The target is an EthD domain-containing protein from a Gammaproteobacteria bacterium. Its binding site is mostly helical, with a few loop residues alongside, and mixes charged and hydrophobic side chains.

Target sequence: MVKLTICAKRRADLTHEQFDAYWRDEHGPLVRSTTEFSRHIRAYVQCHGVGSAGAFGGGSDWDGIAELWFDDVESMQRAFAEPRYLEVIRPDELKFVDIEGCVSYVSEELKVI

The starting binder, an antibody Fv: VH: EVKLHQSGAELVNPGASVKISCKAPGYNSTSYSTEWVKQRPGHGLEWIGEITNGRIILNYNEKFKDKATFTADTSSNTAYMQLSSLTSDDSAVYYCAKHAAIYWGQGTTVTVSS VL: DIELTQSPSSMYASLGERVTITCKASQDIRNALNWFQQKPGKSPKTLIYHSNKLLDGVPSRFSGSGSGQDYSLIISSLEFEDMGIYYCLQYGKRPWTFGGGTKLELK

Predicted complex (target, then binder):
């Protein structure tokens, strides 16, 4: 089981509120209903920001964090190579996400608590 | 593959209105954006604006804000553009596009009679 | 509004020739640029999205490059079916804007 974490920034011509609402109400349902892509995903979690914390290190101005679980790295790679991801999901991301401003990380989880 | 189907050609009188539809047959999702584009010889291509099916993103190019009105029907995955108060300058081919202009409709020719 | 200056406005090229078409934006558009082809009487067909991403089903002789304000479409070896008009489109800032087009004709 691997987790993909995506730290996302909104496009400059959107407010954070527009980004947040579109991601929750339009993009999220689109991902869920695009079964050729979503069938690879064991869980998808949208982390909607609640403001800068400053509790640990320097802050960051991400607009949201996506967490997606896959069986393994190969399953993740197959998901993002799906024609329906490339034709439907990626173009929808371009409407509200600044792709060039995003970072991602692939990890294995170890539950400590 | 996404394929977009637009309503047919229109021959209309000055001052009338026309409503163009854009549908993506075979889609099961209602969460798509639609972009609208005008093409005329000598004026190139012009972005009219965009609407998402949930209407969270709804933007008009300032040039067309008093000319075009976008609507969407989420139950049928169909977007509409109404053009009002037609003049000869509105005679053009109108395209819908989806997914940041990656997929294009076949175009709808609007001819405003003299 | 962001102005896209496309060059050349027209050109002649021979079969098998490498063709380069450029698009310059009036400000940084962060790779939010598509390339599409339009043949006479036909609707646009997108070839490249987000500066350099080739759509499935588009021949591999097409490629895109560039960043910031300067972008290029490259046809590595021109084929007969590549005739038509090529446009760039920016979606980095609303309103979206188009290049003036490049008419590509065979010698």
């Amino acid at each position: 089981m691997v987790k993909l974490t995506i730290c996302a920034k909104r496009r400059a011509d959107l407010t954070h509120e527009q980004f947040d609402a579109y991601w929750r109400d339009e993009h999220g349902p689109l991902v869920r209903s695009t079964t050729e892509f979503s069938r690879h995903i064991r869980a998808y979690v949208q982390c909607h920001g609640v403001g800068s914390a400053g509790a640990f290190g320097g802050g960051s101005d991400w607009d949201g964090i996506a967490e997606l679980w896959f069986d393994d790295v190969e399953s993740m790679q197959r998901a993002f190579a799906e024609p329906r991801y490339l034709e439907v999901i990626r173009p929808d991301e371009l409407k509200f996400v600044d792709i060039e401003g995003c970072v991602s990380y692939v990890s294995e989880e170890l539950k400590v608590i | 593959e996404v394929k977009l189907h637009q309503s047919g050609a229109e021959l209309v009188n000055p001052g009338a209105s026309v409503k163009i539809s854009c549908k993506a047959p075979g889609y099961n999702s209602t969460s798509y954006s639609t972009e609208w584009v005008k093409q005329r010889p000598g004026h190139g291509l012009e972005w009219i604006g965009e609407i998402t099916n949930g209407r969270i993103i709804l933007n008009y190019n300032e040039k067309f804000k008093d000319k075009a009105t976008f609507t969407a029907d989420t139950s049928s995955n169909t977007a509409y553009m109404q053009l009002s108060s037609l003049t000869s300058d509105d005679s053009a081919v109108y395209y819908c596009a989806k997914h940041a202009a990656i997929y294009w409709g076949q175009g709808t020719t609007v001819t405003v009679s003299s | 509004d962001i102005e896209l200056t496309q060059s050349p406005s027209s050109m002649y090229a021979s079969l098998g020739e490498r063709v380069t078409i450029t698009c310059k934006a009036s400000q940084d558009i962060r790779n939010a640029l598509n390339w599409f082809q339009q043949k006479p009487g036909k609707s646009p067909k997108t070839l490249i999205y987000h500066s350099n991403k080739l759509l499935d089903g588009v021949p591999s002789r097409f490629s895109g490059s560039g960043s910031g304000q300067d972008y290029s479409l490259i046809i590595s070896s021109l084929e007969f079916e590549d005739m038509g008009i090529y446009y760039c489109l920016q979606y980095g800032k609303r309103p979206w804007t188009f290049g003036g087009g490049t008419k590509l004709e065979l010698k």

Nothing here is measured: every structure and every effect on binding is a computer prediction. Binder residues are marked HC (heavy chain) or LC (light chain) and numbered sequentially along each chain, not by an antibody scheme. Unmarked residues are the target's. Each mutant is made from the running best and compared with it.

## LC Y91H

Is this binder improved by LC Y91H, in CDR-L3? It appears not; predicted binding worsens sharply. LC Tyr91 packs against Leu94 and hydrogen-bonds to Arg11 through its backbone. Histidine yields no reliable pose, perhaps because its smaller, more polar ring covers the leucine poorly.

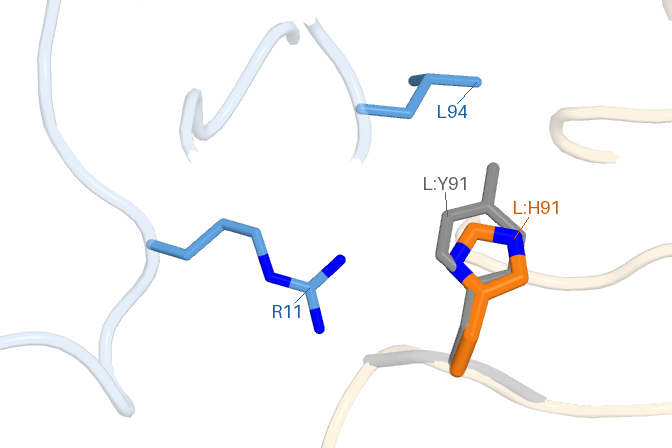
LC Y91H laid onto the earlier pose near Arg11 and Leu94, with the old side chain gray, the new one orange and target residues blue. Throughout, dashed lines are the polar contacts of just the one model drawn; the description keeps to bonds found in a majority of the models.

## HC H99N

Does HC H99N, in CDR-H3, leave affinity unchanged? No, predicted affinity actually increases. HC His99 rests against Val88 and Pro91. Asparagine keeps Pro91 and hydrogen-bonds to the Glu87 backbone, while HC Tyr103 also gains a bond to Glu87. This anchoring plausibly outweighs HC Ser31 losing Glu26 and Leu30. The mutant becomes the running best.

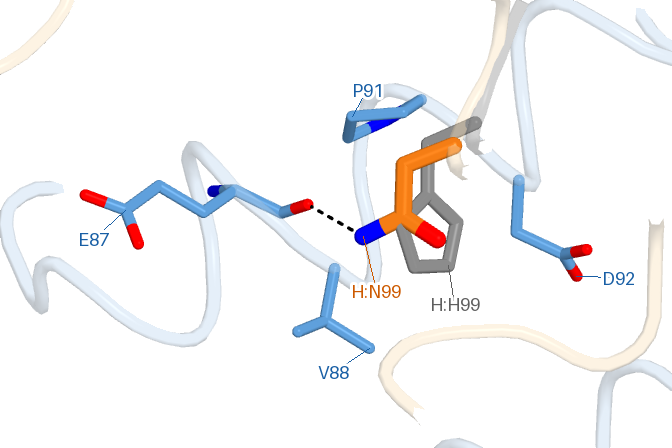
HC H99N with Glu87, Val88, Pro91 and Asp92.

## LC R30Y

Would the binder bind better or worse after LC R30Y, in CDR-L1? Much worse, the prediction says. LC Arg30 forms a salt bridge with Asp98 and lies against Glu100. Tyrosine offers this acidic patch no positive charge, which may be why no dependable pose emerges.

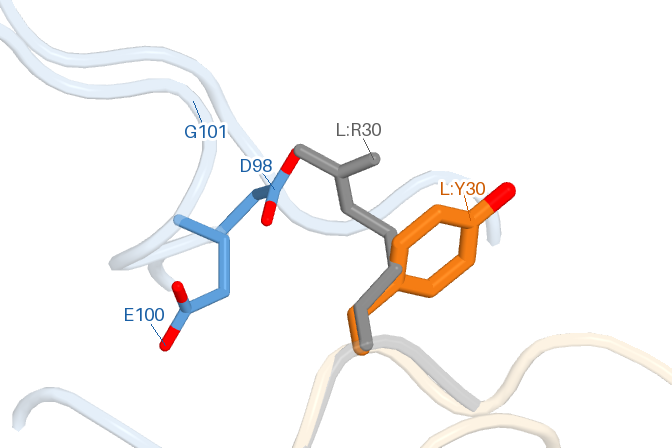
LC R30Y laid onto the earlier pose near Asp98, Glu100 and Gly101.

## LC R94K

Tell me whether LC R94K, in CDR-L3, leaves binding better or worse than the running best. Far worse, as modelled. LC Arg94 sits near the like-charged Arg11, but salt-bridges Asp13 and hydrogen-bonds to the Lys95 backbone. Lysine loses those bonds and, in a shifted pose, lies near both Arg11 and Lys95. Arginine's broad guanidinium group seems to matter beyond its charge.

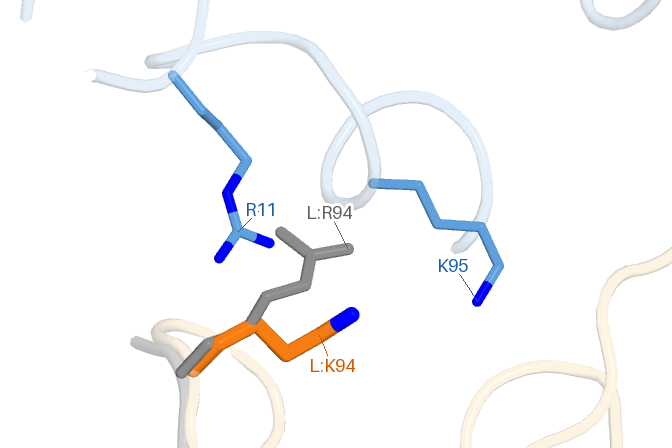
LC R94K with Arg11 and Lys95, the old binder laid onto the new pose.

## LC R30E

Is binding impaired by LC R30E? Yes, it is predicted to be severely impaired. No trustworthy pose remains. Glutamate would exchange the salt bridge for repulsion from Asp98 and Glu100, so both substitutions here suggest a need for positive charge.

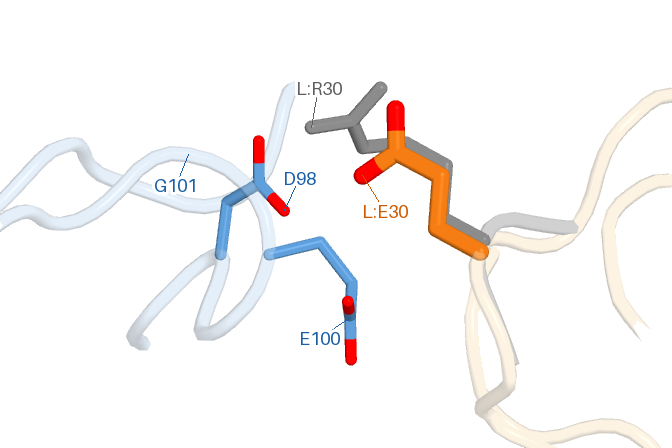
LC R30E laid onto the earlier pose near Asp98, Glu100 and Gly101.

## HC T52R

Is binding lost with HC T52R, in CDR-H2? Yes, computed binding declines steeply. HC Thr52 fits against Tyr22 and hydrogen-bonds to Glu26. Arginine could in principle pair with that glutamate, but the binder finds no convincing placement, probably for lack of room.

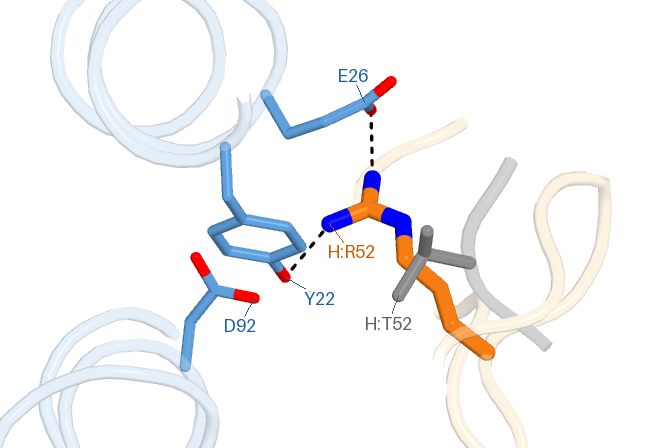
HC T52R with Tyr22, Glu26 and Asp92.

## HC N28G

Does HC N28G, in CDR-H1, improve the binder? It appears not; predicted binding weakens. HC Asn28 only grazes Arg84, and glycine makes no lasting contact. So small a loss explains little, though glycine may also loosen the loop.

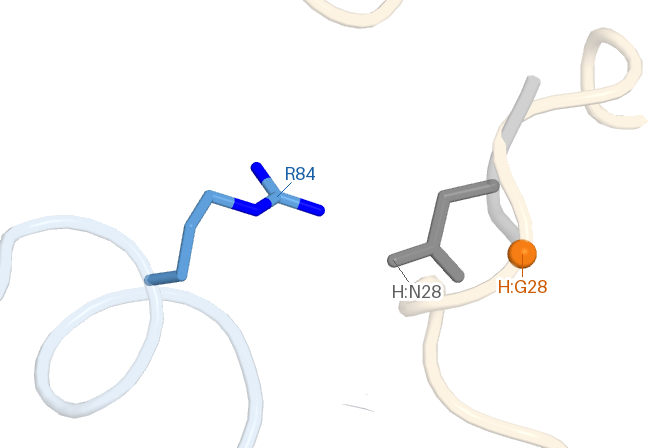
HC N28G with Arg84.

## HC I102E

Does HC I102E, in CDR-H3, leave affinity intact? No, expected affinity drops dramatically. HC Ile102 makes hydrophobic contact with Pro91. Glutamate leaves the pose uncertain, likely because burying a charge against proline is costly.

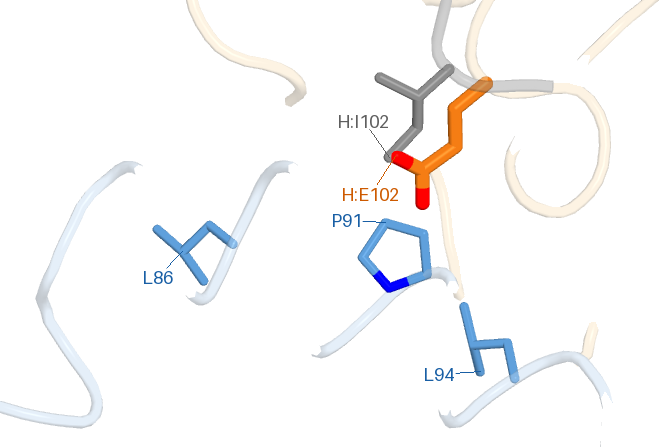
HC I102E with Leu86, Pro91 and Leu94.

## HC N53F

Would binding be better or worse after HC N53F, in CDR-H2? Worse, according to the prediction. HC Asn53 hydrogen-bonds to Glu26 through its backbone, whereas phenylalanine merely brushes that residue. The bulky ring may nudge the backbone out of position.

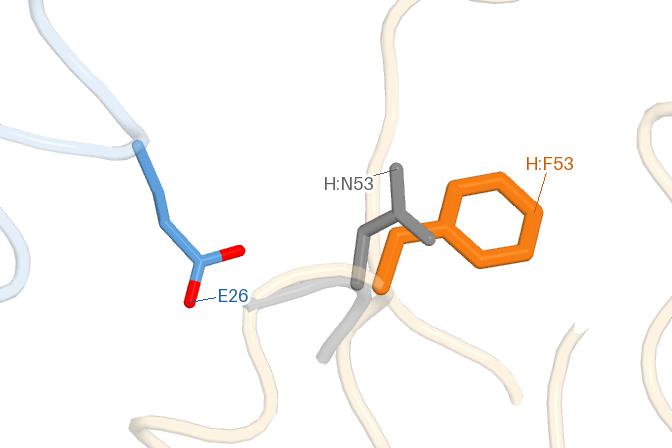
HC N53F with Glu26.

## HC G54F

Tell me whether its neighbor, HC G54F, binds better or worse than the running best. Worse, as computed. Phenylalanine keeps the glycine's backbone bond to Glu26 and adds packing on Asp25 and Glu26. More contact need not help: acidic residues are poor partners for a greasy ring, and the loop may need glycine's flexibility.

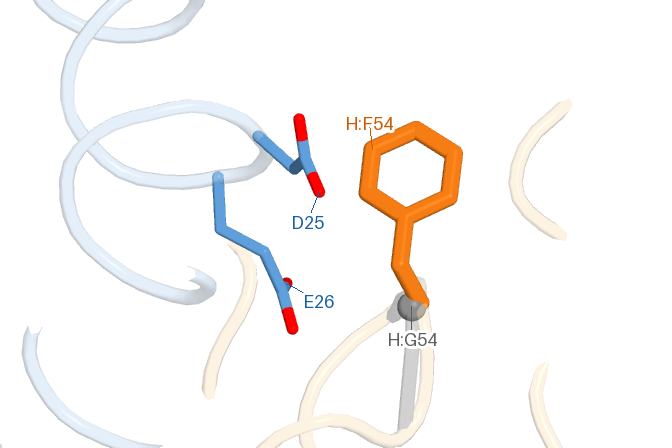
HC G54F with Asp25 and Glu26.

## HC N99S

Is binding impaired by HC N99S? Yes, heavily, in the model. Serine still touches Pro91 but seems too short to reach the Glu87 backbone as asparagine does. The bonds from HC Tyr103 to Glu87 and from LC Tyr49 to the Leu86 backbone disappear too.

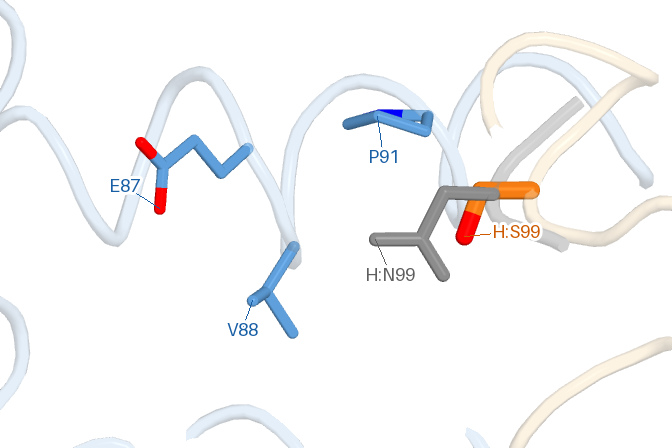
HC N99S with Glu87, Val88 and Pro91.

## LC Y91I

Is binding lost with LC Y91I? Yes, predicted binding falls a long way. Isoleucine holds neither Arg11 nor Leu94, the pose moves, and HC Thr52 loses its bond to Glu26. Taken with the histidine mutant, this suggests that neither hydrophobicity nor just any ring can replace tyrosine.

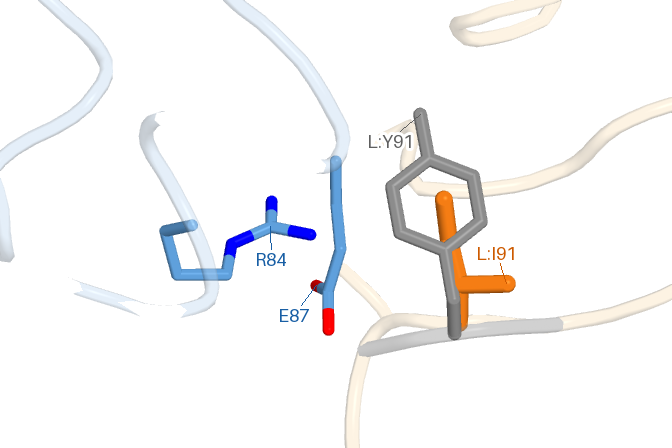
LC Y91I with Arg84 and Glu87, the old binder laid onto the new pose.

## HC T52S

Is this binder improved by HC T52S? It appears so; predicted binding strengthens. Serine retains threonine's Tyr22 packing and Glu26 hydrogen bond. HC Ile57 gains contact with Lys95, while HC Tyr32 leaves Glu26. Shedding a methyl group may let the loop settle closer, consistent with arginine being too large here. This mutant, still carrying HC H99N, becomes the running best.

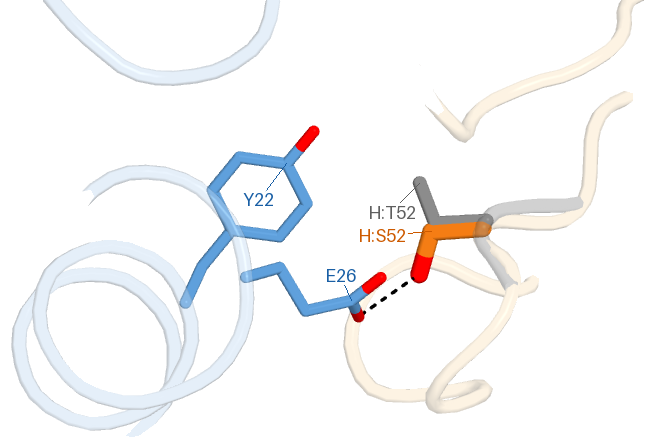
HC T52S with Tyr22 and Glu26.

## LC L55Y

Does LC L55Y, in CDR-L2, leave affinity intact? No, modelled affinity drops sharply. Leucine and tyrosine both just skim Glu87, so the cause is probably indirect. Despite new heavy-chain packing, the bonds from LC Asn31 to Glu100 and from LC Tyr49 to the Leu86 backbone are lost.

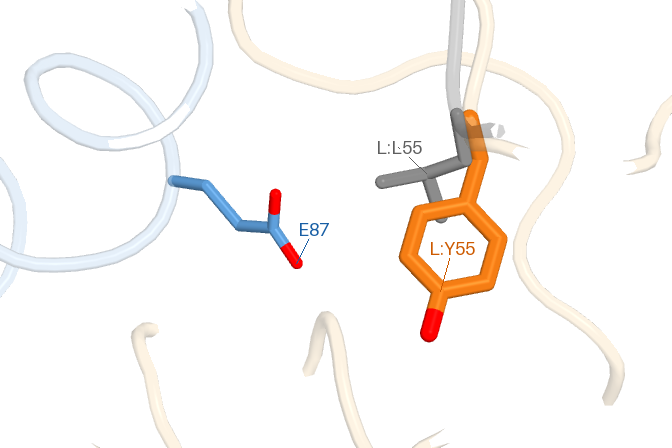
LC L55Y with Glu87, the old binder laid onto the new pose.

## LC R94F

Would the binder fare better or worse after LC R94F? Worse, by prediction. Phenylalanine gives up the bonds to Asp13 and Lys95 and leans on Arg11, which gains a salt bridge with HC Glu50. The penalty is milder than lysine's on the earlier running best, perhaps because a neutral ring avoids repulsion.

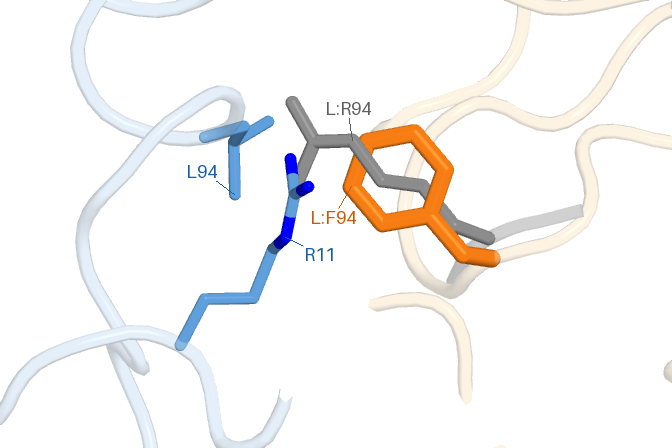
LC R94F with Arg11 and Leu94, the old binder laid onto the new pose.

## LC K53M

Tell me whether LC K53M, in CDR-L2, binds better or worse than the running best. Neither; predicted binding looks about equal. LC Lys53 has no consistent partner, while methionine packs on Pro83 and Leu86. But the pose shifts, costing the CDR-H3 contacts of HC Asn99 and HC Ile102 with Pro91 and the Asp98 salt bridge. Gains and losses seem to cancel, and the substitution is not kept.

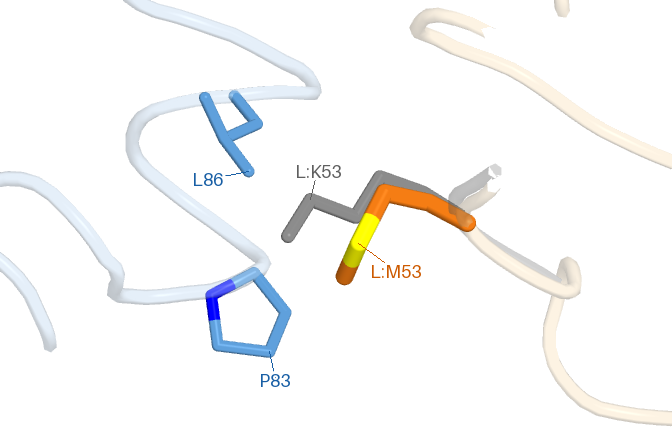
LC K53M with Pro83 and Leu86, the old binder laid onto the new pose.

## HC R55G

Is binding impaired by HC R55G, in CDR-H2? Yes, it is expected to suffer greatly. Arginine and glycine alike scarcely meet Glu26, so local contacts do not explain this. Elsewhere, some contacts form, but Pro91 packing and the Asp98 salt bridge are lost, possibly because the loop changes shape.

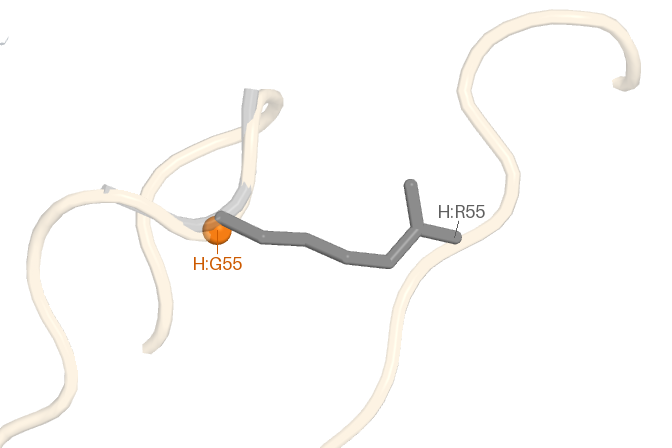
HC R55G, with no target residue close enough to be drawn.

## What this target wants

The best design overall combines HC H99N and HC T52S. It is predicted to bind far better than the start, with moderate confidence in the modelled interface.

Its sequence: VH: EVKLHQSGAELVNPGASVKISCKAPGYNSTSYSTEWVKQRPGHGLEWIGEISNGRIILNYNEKFKDKATFTADTSSNTAYMQLSSLTSDDSAVYYCAKNAAIYWGQGTTVTVSS VL: DIELTQSPSSMYASLGERVTITCKASQDIRNALNWFQQKPGKSPKTLIYHSNKLLDGVPSRFSGSGSGQDYSLIISSLEFEDMGIYYCLQYGKRPWTFGGGTKLELK

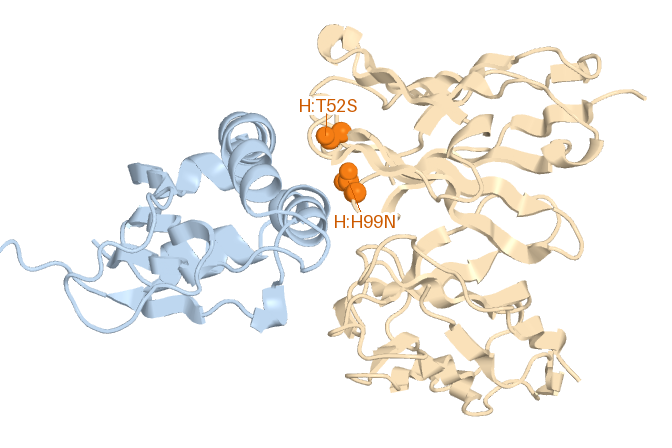
The whole final complex, target pale blue and binder pale orange, with side chains that differ from the start as orange spheres.

On the heavy chain, the predictions favor a small hydroxyl at HC 52 against Tyr22 and Glu26, with HC Asn53 and HC Gly54 offering their backbones to Glu26. They favor asparagine at HC 99 to reach the Glu87 backbone, and hydrophobic HC Ile102 on Pro91. HC Glu35 and HC Glu50 salt-bridge Lys95 in both starting and final models, though neither is tested by substitution.

On the light chain, they favor arginine at LC 30 for Asp98, arginine at LC 94 for Asp13, and tyrosine at LC 91 against Leu94.

They disfavor bulky replacements at HC 52 to 54, acids at HC 102 or LC 30, and lysine at LC 94. Even lightly touching positions call for care: glycine at HC 28 or HC 55, and tyrosine at LC 55, all weaken predicted binding.